Reading a nanobody interface on a phage tail protein

The surface this nanobody covers on its target, a phage tail protein from Rhodobacterales, is mostly helical, with loops alongside. Nothing here was measured at the bench: structures and binding effects alike are computational predictions.

Target sequence: MTQLVLNALTDHYNRLRLQCYVVPGITQADGGPLEIYYDPPTNAQGNEIQTRAKGNTALTTLYTVLLLAKDKDGNRLFDDSAGTVQALTENVPGRVLTGIAAAIMTFSDGAKLGNSSSPAPTPDLSTG

Starting nanobody: EVQLQASGGGFVQPGGSLRLSCAASGSISSIGIVGWFRQAPGKEREFVSAITTRLVPLSYYADSVKGRFTISRDNSKNTVYLQMNSLRAEDTATYYCAPVKDILNPLKDVYWGQGTQVTVSS

Predicted starting complex, target first:
Amino acid sequence: MTQLVLNALTDHYNRLRLQCYVVPGITQADGGPLEIYYDPPTNAQGNEIQTRAKGNTALTTLYTVLLLAKDKDGNRLFDDSAGTVQALTENVPGRVLTGIAAAIMTFSDGAKLGNSSSPAPTPDLSTG
Amino acid sequence: EVQLQASGGGFVQPGGSLRLSCAASGSISSIGIVGWFRQAPGKEREFVSAITTRLVPLSYYADSVKGRFTISRDNSKNTVYLQMNSLRAEDTATYYCAPVKDILNPLKDVYWGQGTQVTVSS
């Protein structure tokens, strides 16, 4: 009983891995769009973000991106070295970090998969 | 579908404080991002603040309210709050809460119902 439930929860989570956010207006050197991948955040990851941010709103955004953003192969994009933290703080516009962090924290949990027609509130006039 | 209802407006003197509530008819975590908006007579609609409703709260503020307003939430009560301090006459407006689909363009495709009036006057 317990193992069957754990297997079902794990299979559900694995189907939701590597969700994708296309960063508006940024093109990579090869001409393709900048794509950021992420898994649904776990409670442990949320706790780690909040521990590092110590209640600072800008740092919460930063550590959400730093700890959770991945490439298309599921590898983390950023290590947590002081140099990487400094580069994200100083060289990346805050609006870019905001978009990535919000996408990660609005992850689909099976009821809303990005471009799906989920019954979640959608004020998008273009779809109806 | 989860509906949002703003309340808690009133009259307040300049420098005063007021707390608005945005109560959901169901789980706010299903919404993703809840935003506060305002509109004064003769003025354009304005984004005020937003908060993500899952796991880690990420909070965002318009420049005009940064440092004076604080957005928060209590998922157990399915409610988002806007604490407004150091109120000024220019904060006078009807305040609305609504889901935000695009945090980078929070006014895009937003629809809101009844708001709550905040009047700041001496």
């Amino acid at each position: 009983m317990t193992q069957l439930v754990l297997n079902a929860l794990t299979d559900h989570y694995n189907r939701l891995r590597l969700q994708c956010y296309v960063v508006p207006g940024i093109t990579q050197a090869d001409g393709g769009p900048l794509e950021i991948y992420y898994d649904p955040p776990t409670n442990a990851q949320g706790n780690e973000i909040q521990t590092r941010a110590k209640g600072n709103t800008a740092l919460t955004t930063l550590y959400t991106v730093l700890l959770l953003a991945k490439d298309k192969d599921g590898n983390r994009l950023f290590d947590d070295s002081a140099g990487t933290v400094q580069a994200l703080t100083e060289n990346v516009p805050g609006r870019v970090l905001t978009g990535i962090a919000a996408a990660i924290m609005t992850f689909s949990d099976g009821a809303k998969l990005g471009n799906s027609s989920s019954p979640a509130p959608t004020p998008d006039l273009s779809t109806g | 579908e989860v509906q949002l209802q703003a309340s808690g407006g009133g009259f307040v003197q300049p420098g005063g404080s007021l707390r608005l509530s945005c109560a959901a008819s169901g789980s706010i975590s299903s919404i993703g991002i809840v935003g506060w908006f305002r509109q004064a007579p003769g003025k354009e609609r304005e984004f005020v603040s937003a908060i993500t409703t899952r796991l880690v709260p990420l909070s965002y503020y318009a420049d005009s309210v940064k440092g004076r307003f604080t957005i928060s939430r209590d998922n157990s009560k399915n409610t988002v709050y806007l604490q407004m301090n150091s109120l000024r006459a220019e904060d006078t407006a009807t305040y609305y809460c609504a889901p935000v689909k695009d945090i980078l363009n929070p006014l895009k495709d937003v629809y809101w119902g009844q708001g709550t009036q905040v009047t700041v006057s001496s």

Residues are numbered sequentially along each chain, without an antibody numbering scheme. Every replacement is in the binder, and each variant is compared with the reference, the best design so far, which is initially the starting nanobody.

What does P57L do in CDR2? Prediction: binding is much weaker. Binder P57 only grazes target Q50 and T60, yet the leucine variant has no reliable pose. Proline may matter because it restrains the loop's backbone.

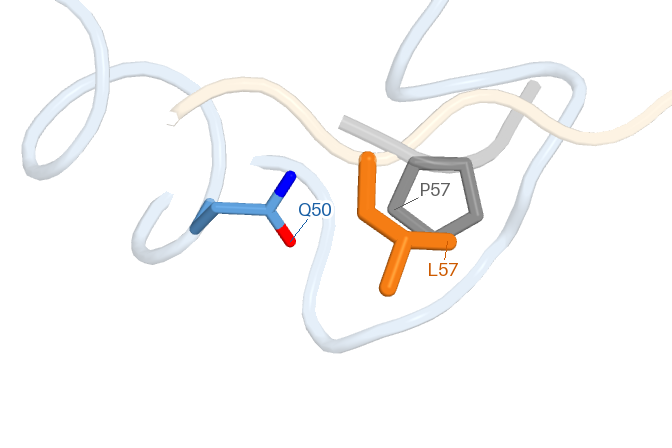
P57L near target Q50, with the old side chain gray, the new one orange and target residues blue. In every panel, a dashed line is a polar contact in that particular model; the text follows the consensus of the predictions, so the two can differ.

How does L58E, also in CDR2, fare? Prediction: the modelled interface deteriorates sharply. Binder L58 rests against target T60, A101 and M105, whereas glutamate leaves the placement uncertain. Burying a charge on this largely nonpolar patch is probably costly.

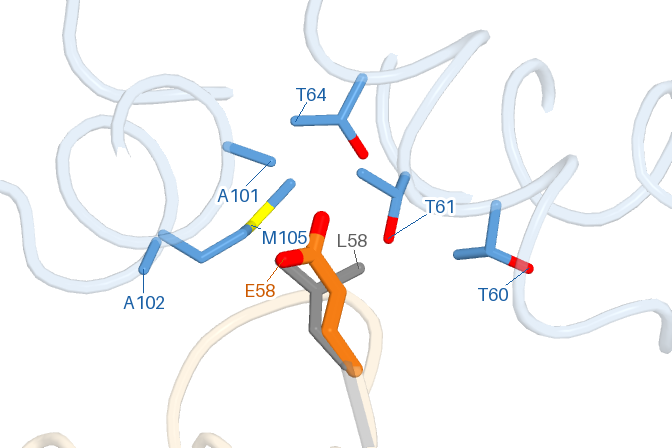
L58E overlaid on the earlier pose, with target T60, A101, A102 and M105.

What follows from I33L in CDR1? Prediction: affinity decreases greatly. Both side chains pack against target T106, but the binder shifts. The retained contact does not explain the loss; isoleucine's branching near the backbone may matter.

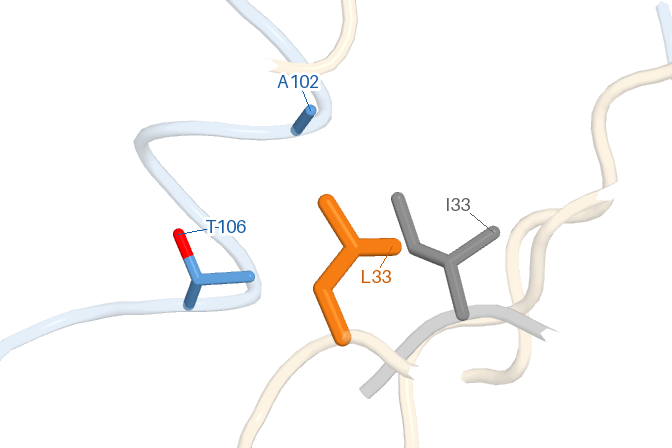
I33L beside target A102 and T106.

What about P57Y in CDR2? Prediction: it is very harmful. Proline's light touch on target Q50 and T60 gives way to an unresolved binding position. Leucine and tyrosine both fit the idea that this loop needs proline's rigidity.

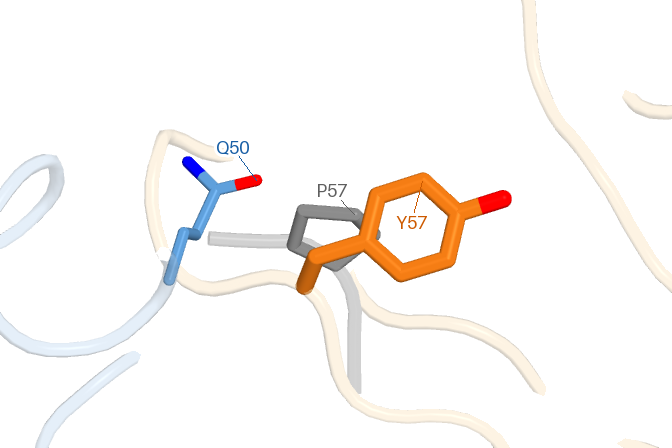
P57Y overlaid on the earlier pose, near target Q50.

How does R54S affect CDR2? Prediction: the variant badly underperforms in silico. Binder R54 lies against target F107 and hydrogen-bonds to its backbone. Serine, probably too short for either role, yields no dependable pose.

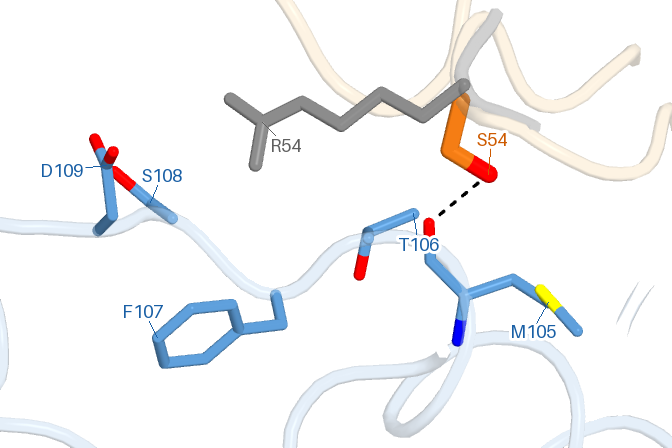
R54S with target M105, T106, F107 and D109.

What happens with I33H in CDR1? Prediction: binding is far weaker. Isoleucine packs on target T106, while histidine leaves the complex poorly defined. Together with I33L, this suggests a position particular about shape.

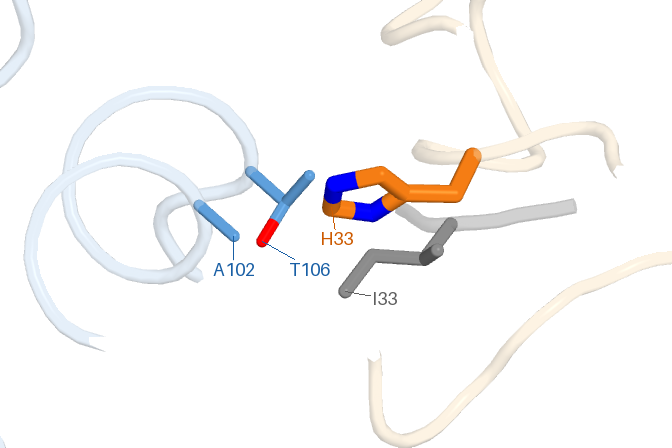
I33H beside target A102 and T106.

What does G32L do in CDR1? Prediction: the modelled interface improves. Glycine scarcely reaches target T106, but leucine packs against it, plausibly adding useful nonpolar contact. The pose shifts, and binder L55 loses its contact with target G46. This variant becomes the reference.

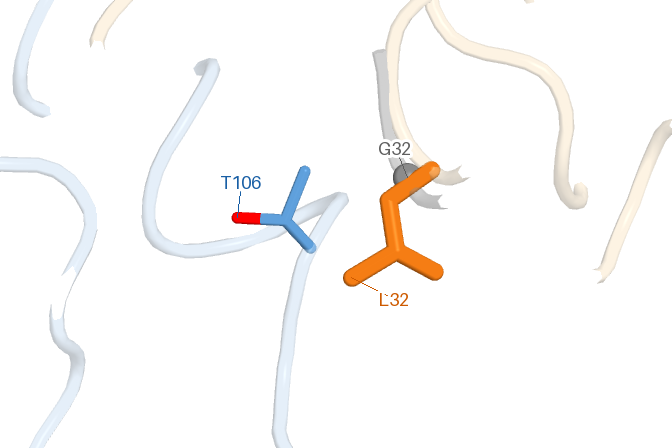
G32L beside target T106.

With L32 in place, how does L55F in CDR2 fare? Prediction: affinity decreases. Leucine packs on target P41, whereas phenylalanine merely brushes P41, N43 and M105. The binder moves and its V56 loses target I49, suggesting that the ring is too bulky to settle here.

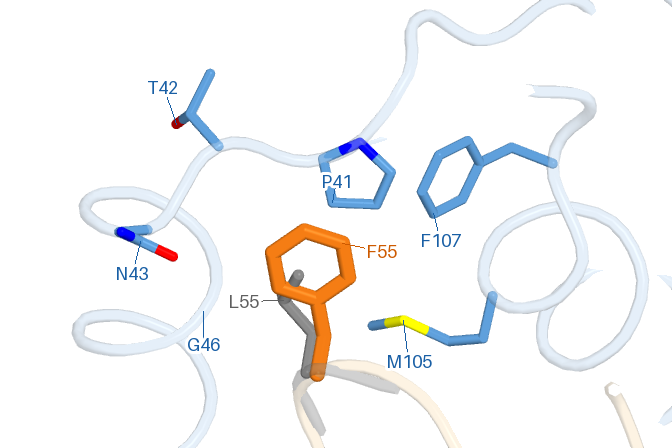
L55F with target P41, N43, M105 and F107.

What is the effect of R54L in CDR2? Prediction: the modelled interface deteriorates severely. In this reference, binder R54 forms a salt bridge with target D109 alongside its F107 packing and hydrogen bond. Leucine gives no trustworthy pose and, like serine, lacks the charged tip that seems important.

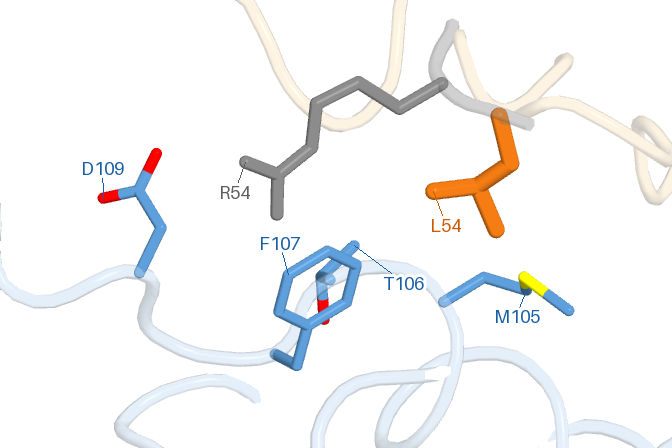
R54L overlaid on the earlier pose, with target F107 and D109.

What does L104D do in CDR3? Prediction: it is strongly harmful. Binder L104 packs against target P24, R95 and G99; with aspartate, no clear pose emerges. Despite the nearby arginine, this site appears to favor a nonpolar side chain over a short acid.

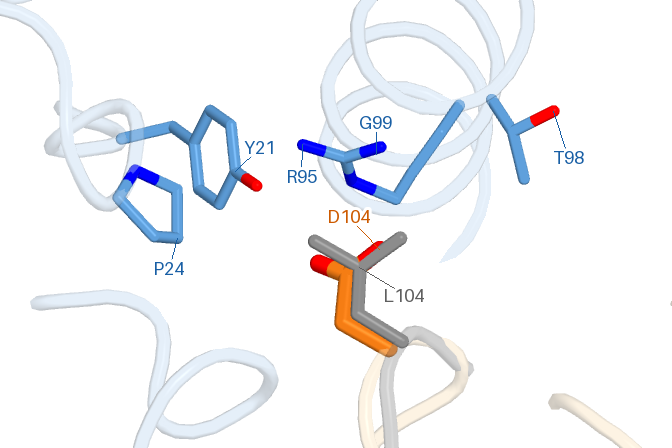
L104D overlaid on the earlier pose, with target P24, R95 and G99.

How does L55R in CDR2 compare? Prediction: binding is much weaker. Arginine keeps leucine's contact with target P41, adds M105 and hydrogen-bonds to the F107 backbone. In the shifted pose, binder T52 gains target T106, but binder R54 loses its F107 contacts and its D109 salt bridge. The new arginine seems to displace a more valuable one.

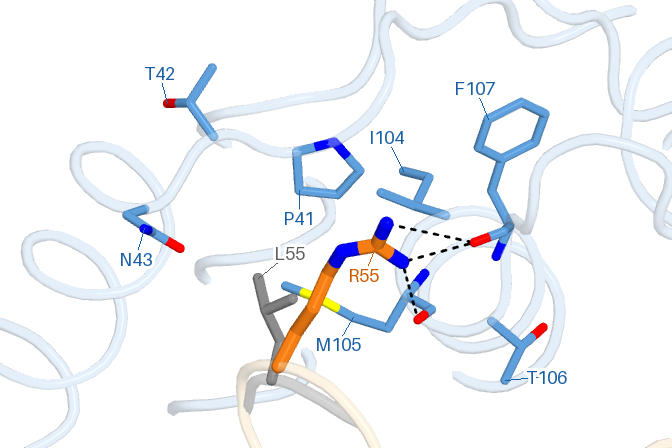
L55R with target P41, M105, T106 and F107.

What about V56Q in CDR2? Prediction: affinity falls steeply. Valine nestles among target G46, I49, Q50 and M105, while the glutamine variant cannot be placed reliably. A longer, polar side chain probably suits this snug site poorly.

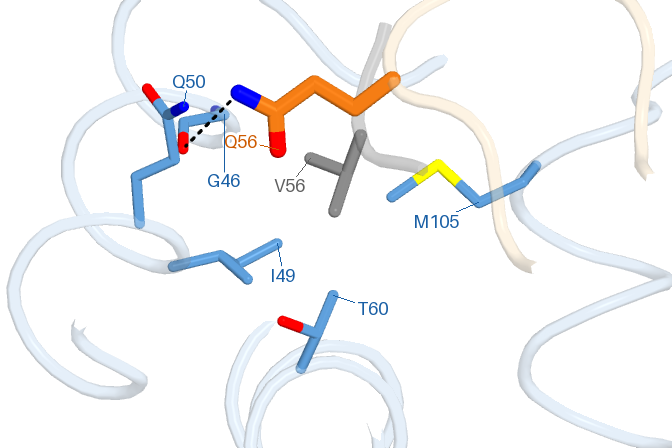
V56Q among target G46, I49, Q50 and M105.

How does L32T in CDR1 fare? Prediction: it underperforms in silico. Threonine still packs on target T106, and a shift restores the contact between binder L55 and target G46. Leucine's larger nonpolar surface may be worth more than that recovered contact.

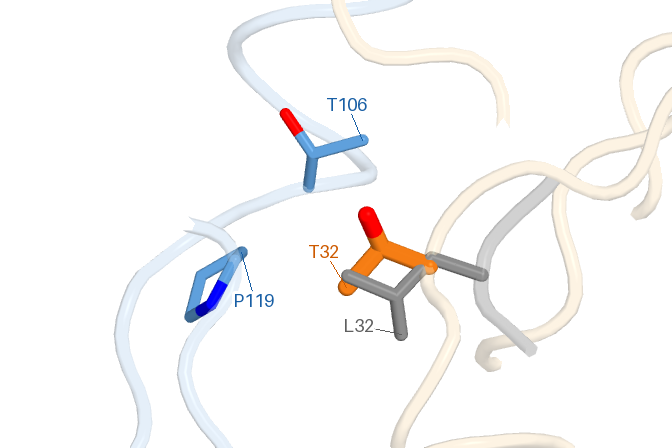
L32T with target T106 and P119.

What follows from D102L in CDR3? Prediction: the modelled interface deteriorates greatly. Binder D102 has no persistent target contact, yet leucine leaves the pose undetermined. Contacts do not explain this, though the aspartate might support the loop's shape.

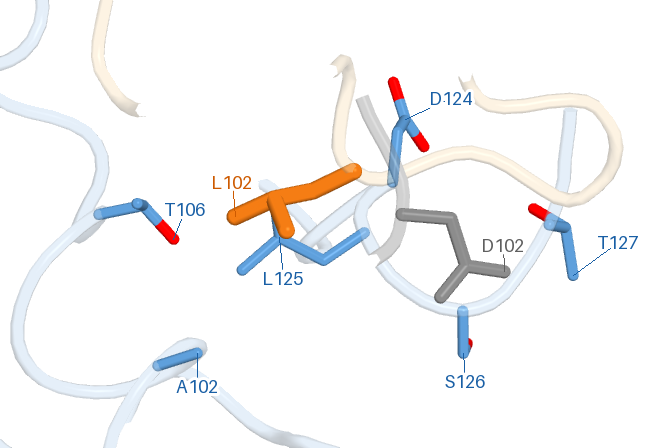
D102L overlaid on the earlier pose, with target A102 and T106.

What does L58I do in CDR2? Prediction: affinity increases. Isoleucine keeps target A101 and M105 and exchanges T60 for A102. As the pose adjusts, binder T52 also reaches target A102, and binder framework residue Y60 packs against and hydrogen-bonds to target R95. These gains apparently outweigh binder V56 losing target Q50 and binder I103 losing target T98. The reference now carries G32L/L58I.

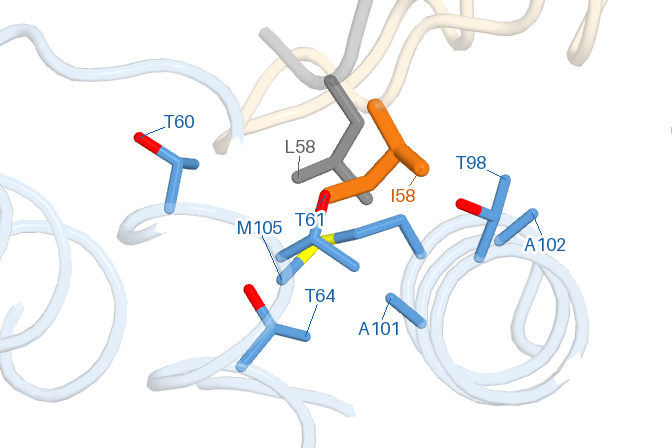
L58I with target T60, A101, A102 and M105.

What is the effect of L104V in CDR3? Prediction: it is very harmful. Binder L104 packs on target R95 and G99 and hydrogen-bonds to R95 through its own backbone. Valine produces no convincing pose, so being nonpolar seems insufficient without leucine's reach.

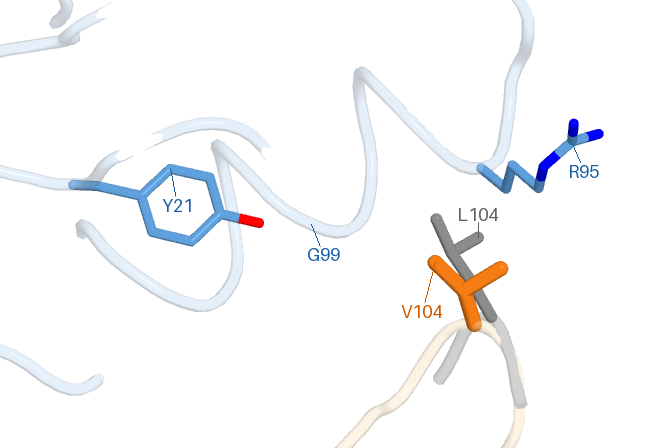
L104V with target Y21, R95 and G99.

How does V56S in CDR2 compare? Prediction: binding is far weaker. Valine contacts target G46, I49 and M105, whereas serine leaves the binder without a settled position. Small and large polar replacements both fare poorly, pointing to a need for nonpolar packing.

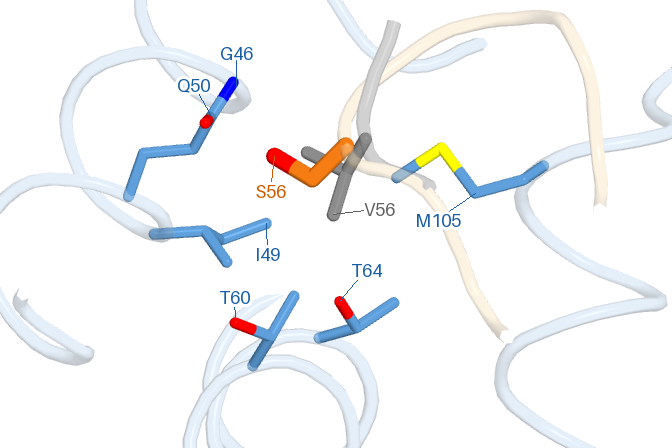
V56S overlaid on the earlier pose, with target G46, I49 and M105.

What happens with L55V in CDR2? Prediction: the variant outperforms the reference in silico. Valine retains leucine's current contacts with target P41 and M105 and adds F107. A compact side chain seems to fit where phenylalanine and arginine disturb their neighbors. This replacement is kept.

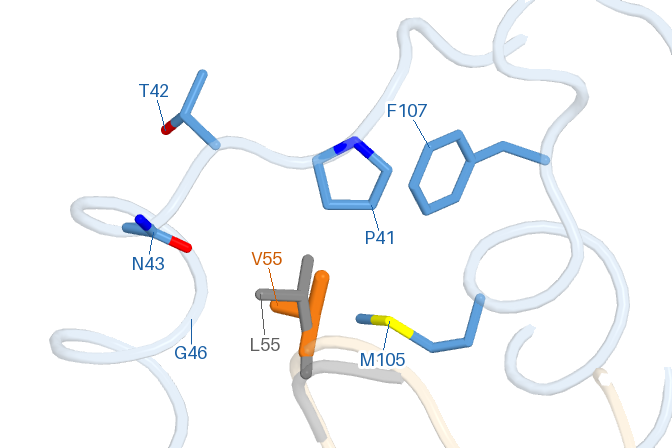
L55V with target P41, M105 and F107.

The best design overall is G32L/L55V/L58I, with a confidently modelled interface and much stronger predicted binding than the starting nanobody.

Final sequence: EVQLQASGGGFVQPGGSLRLSCAASGSISSILIVGWFRQAPGKEREFVSAITTRVVPISYYADSVKGRFTISRDNSKNTVYLQMNSLRAEDTATYYCAPVKDILNPLKDVYWGQGTQVTVSS

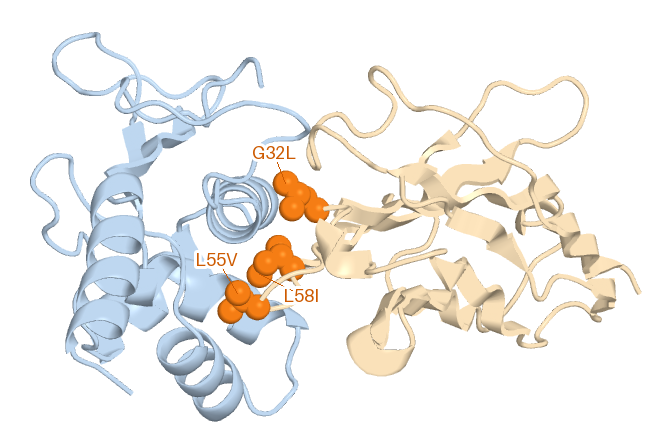
The final complex, with the target pale blue, the binder pale orange and side chains that differ from the start as orange spheres.

For this target, the predictions favor compact, branched nonpolar side chains around its M105: binder V55 toward target P41 and F107, binder V56 toward target G46 and I49, and binder I58 toward target T64, A101 and A102. Binder L32 and I33 cover target T106. They also favor arginine at binder position 54, engaging target F107 and D109, and leucine at binder position 104, against target R95 and G99. Binder T52, Y60 and I103 add contacts but were not varied.

In the binder, the predictions argue against polar or charged replacements at 56, 58 and 104, bulky ones at 55, and even close nonpolar substitutes at 33 and 104. They also favor keeping P57 and D102, although neither makes much contact with the target.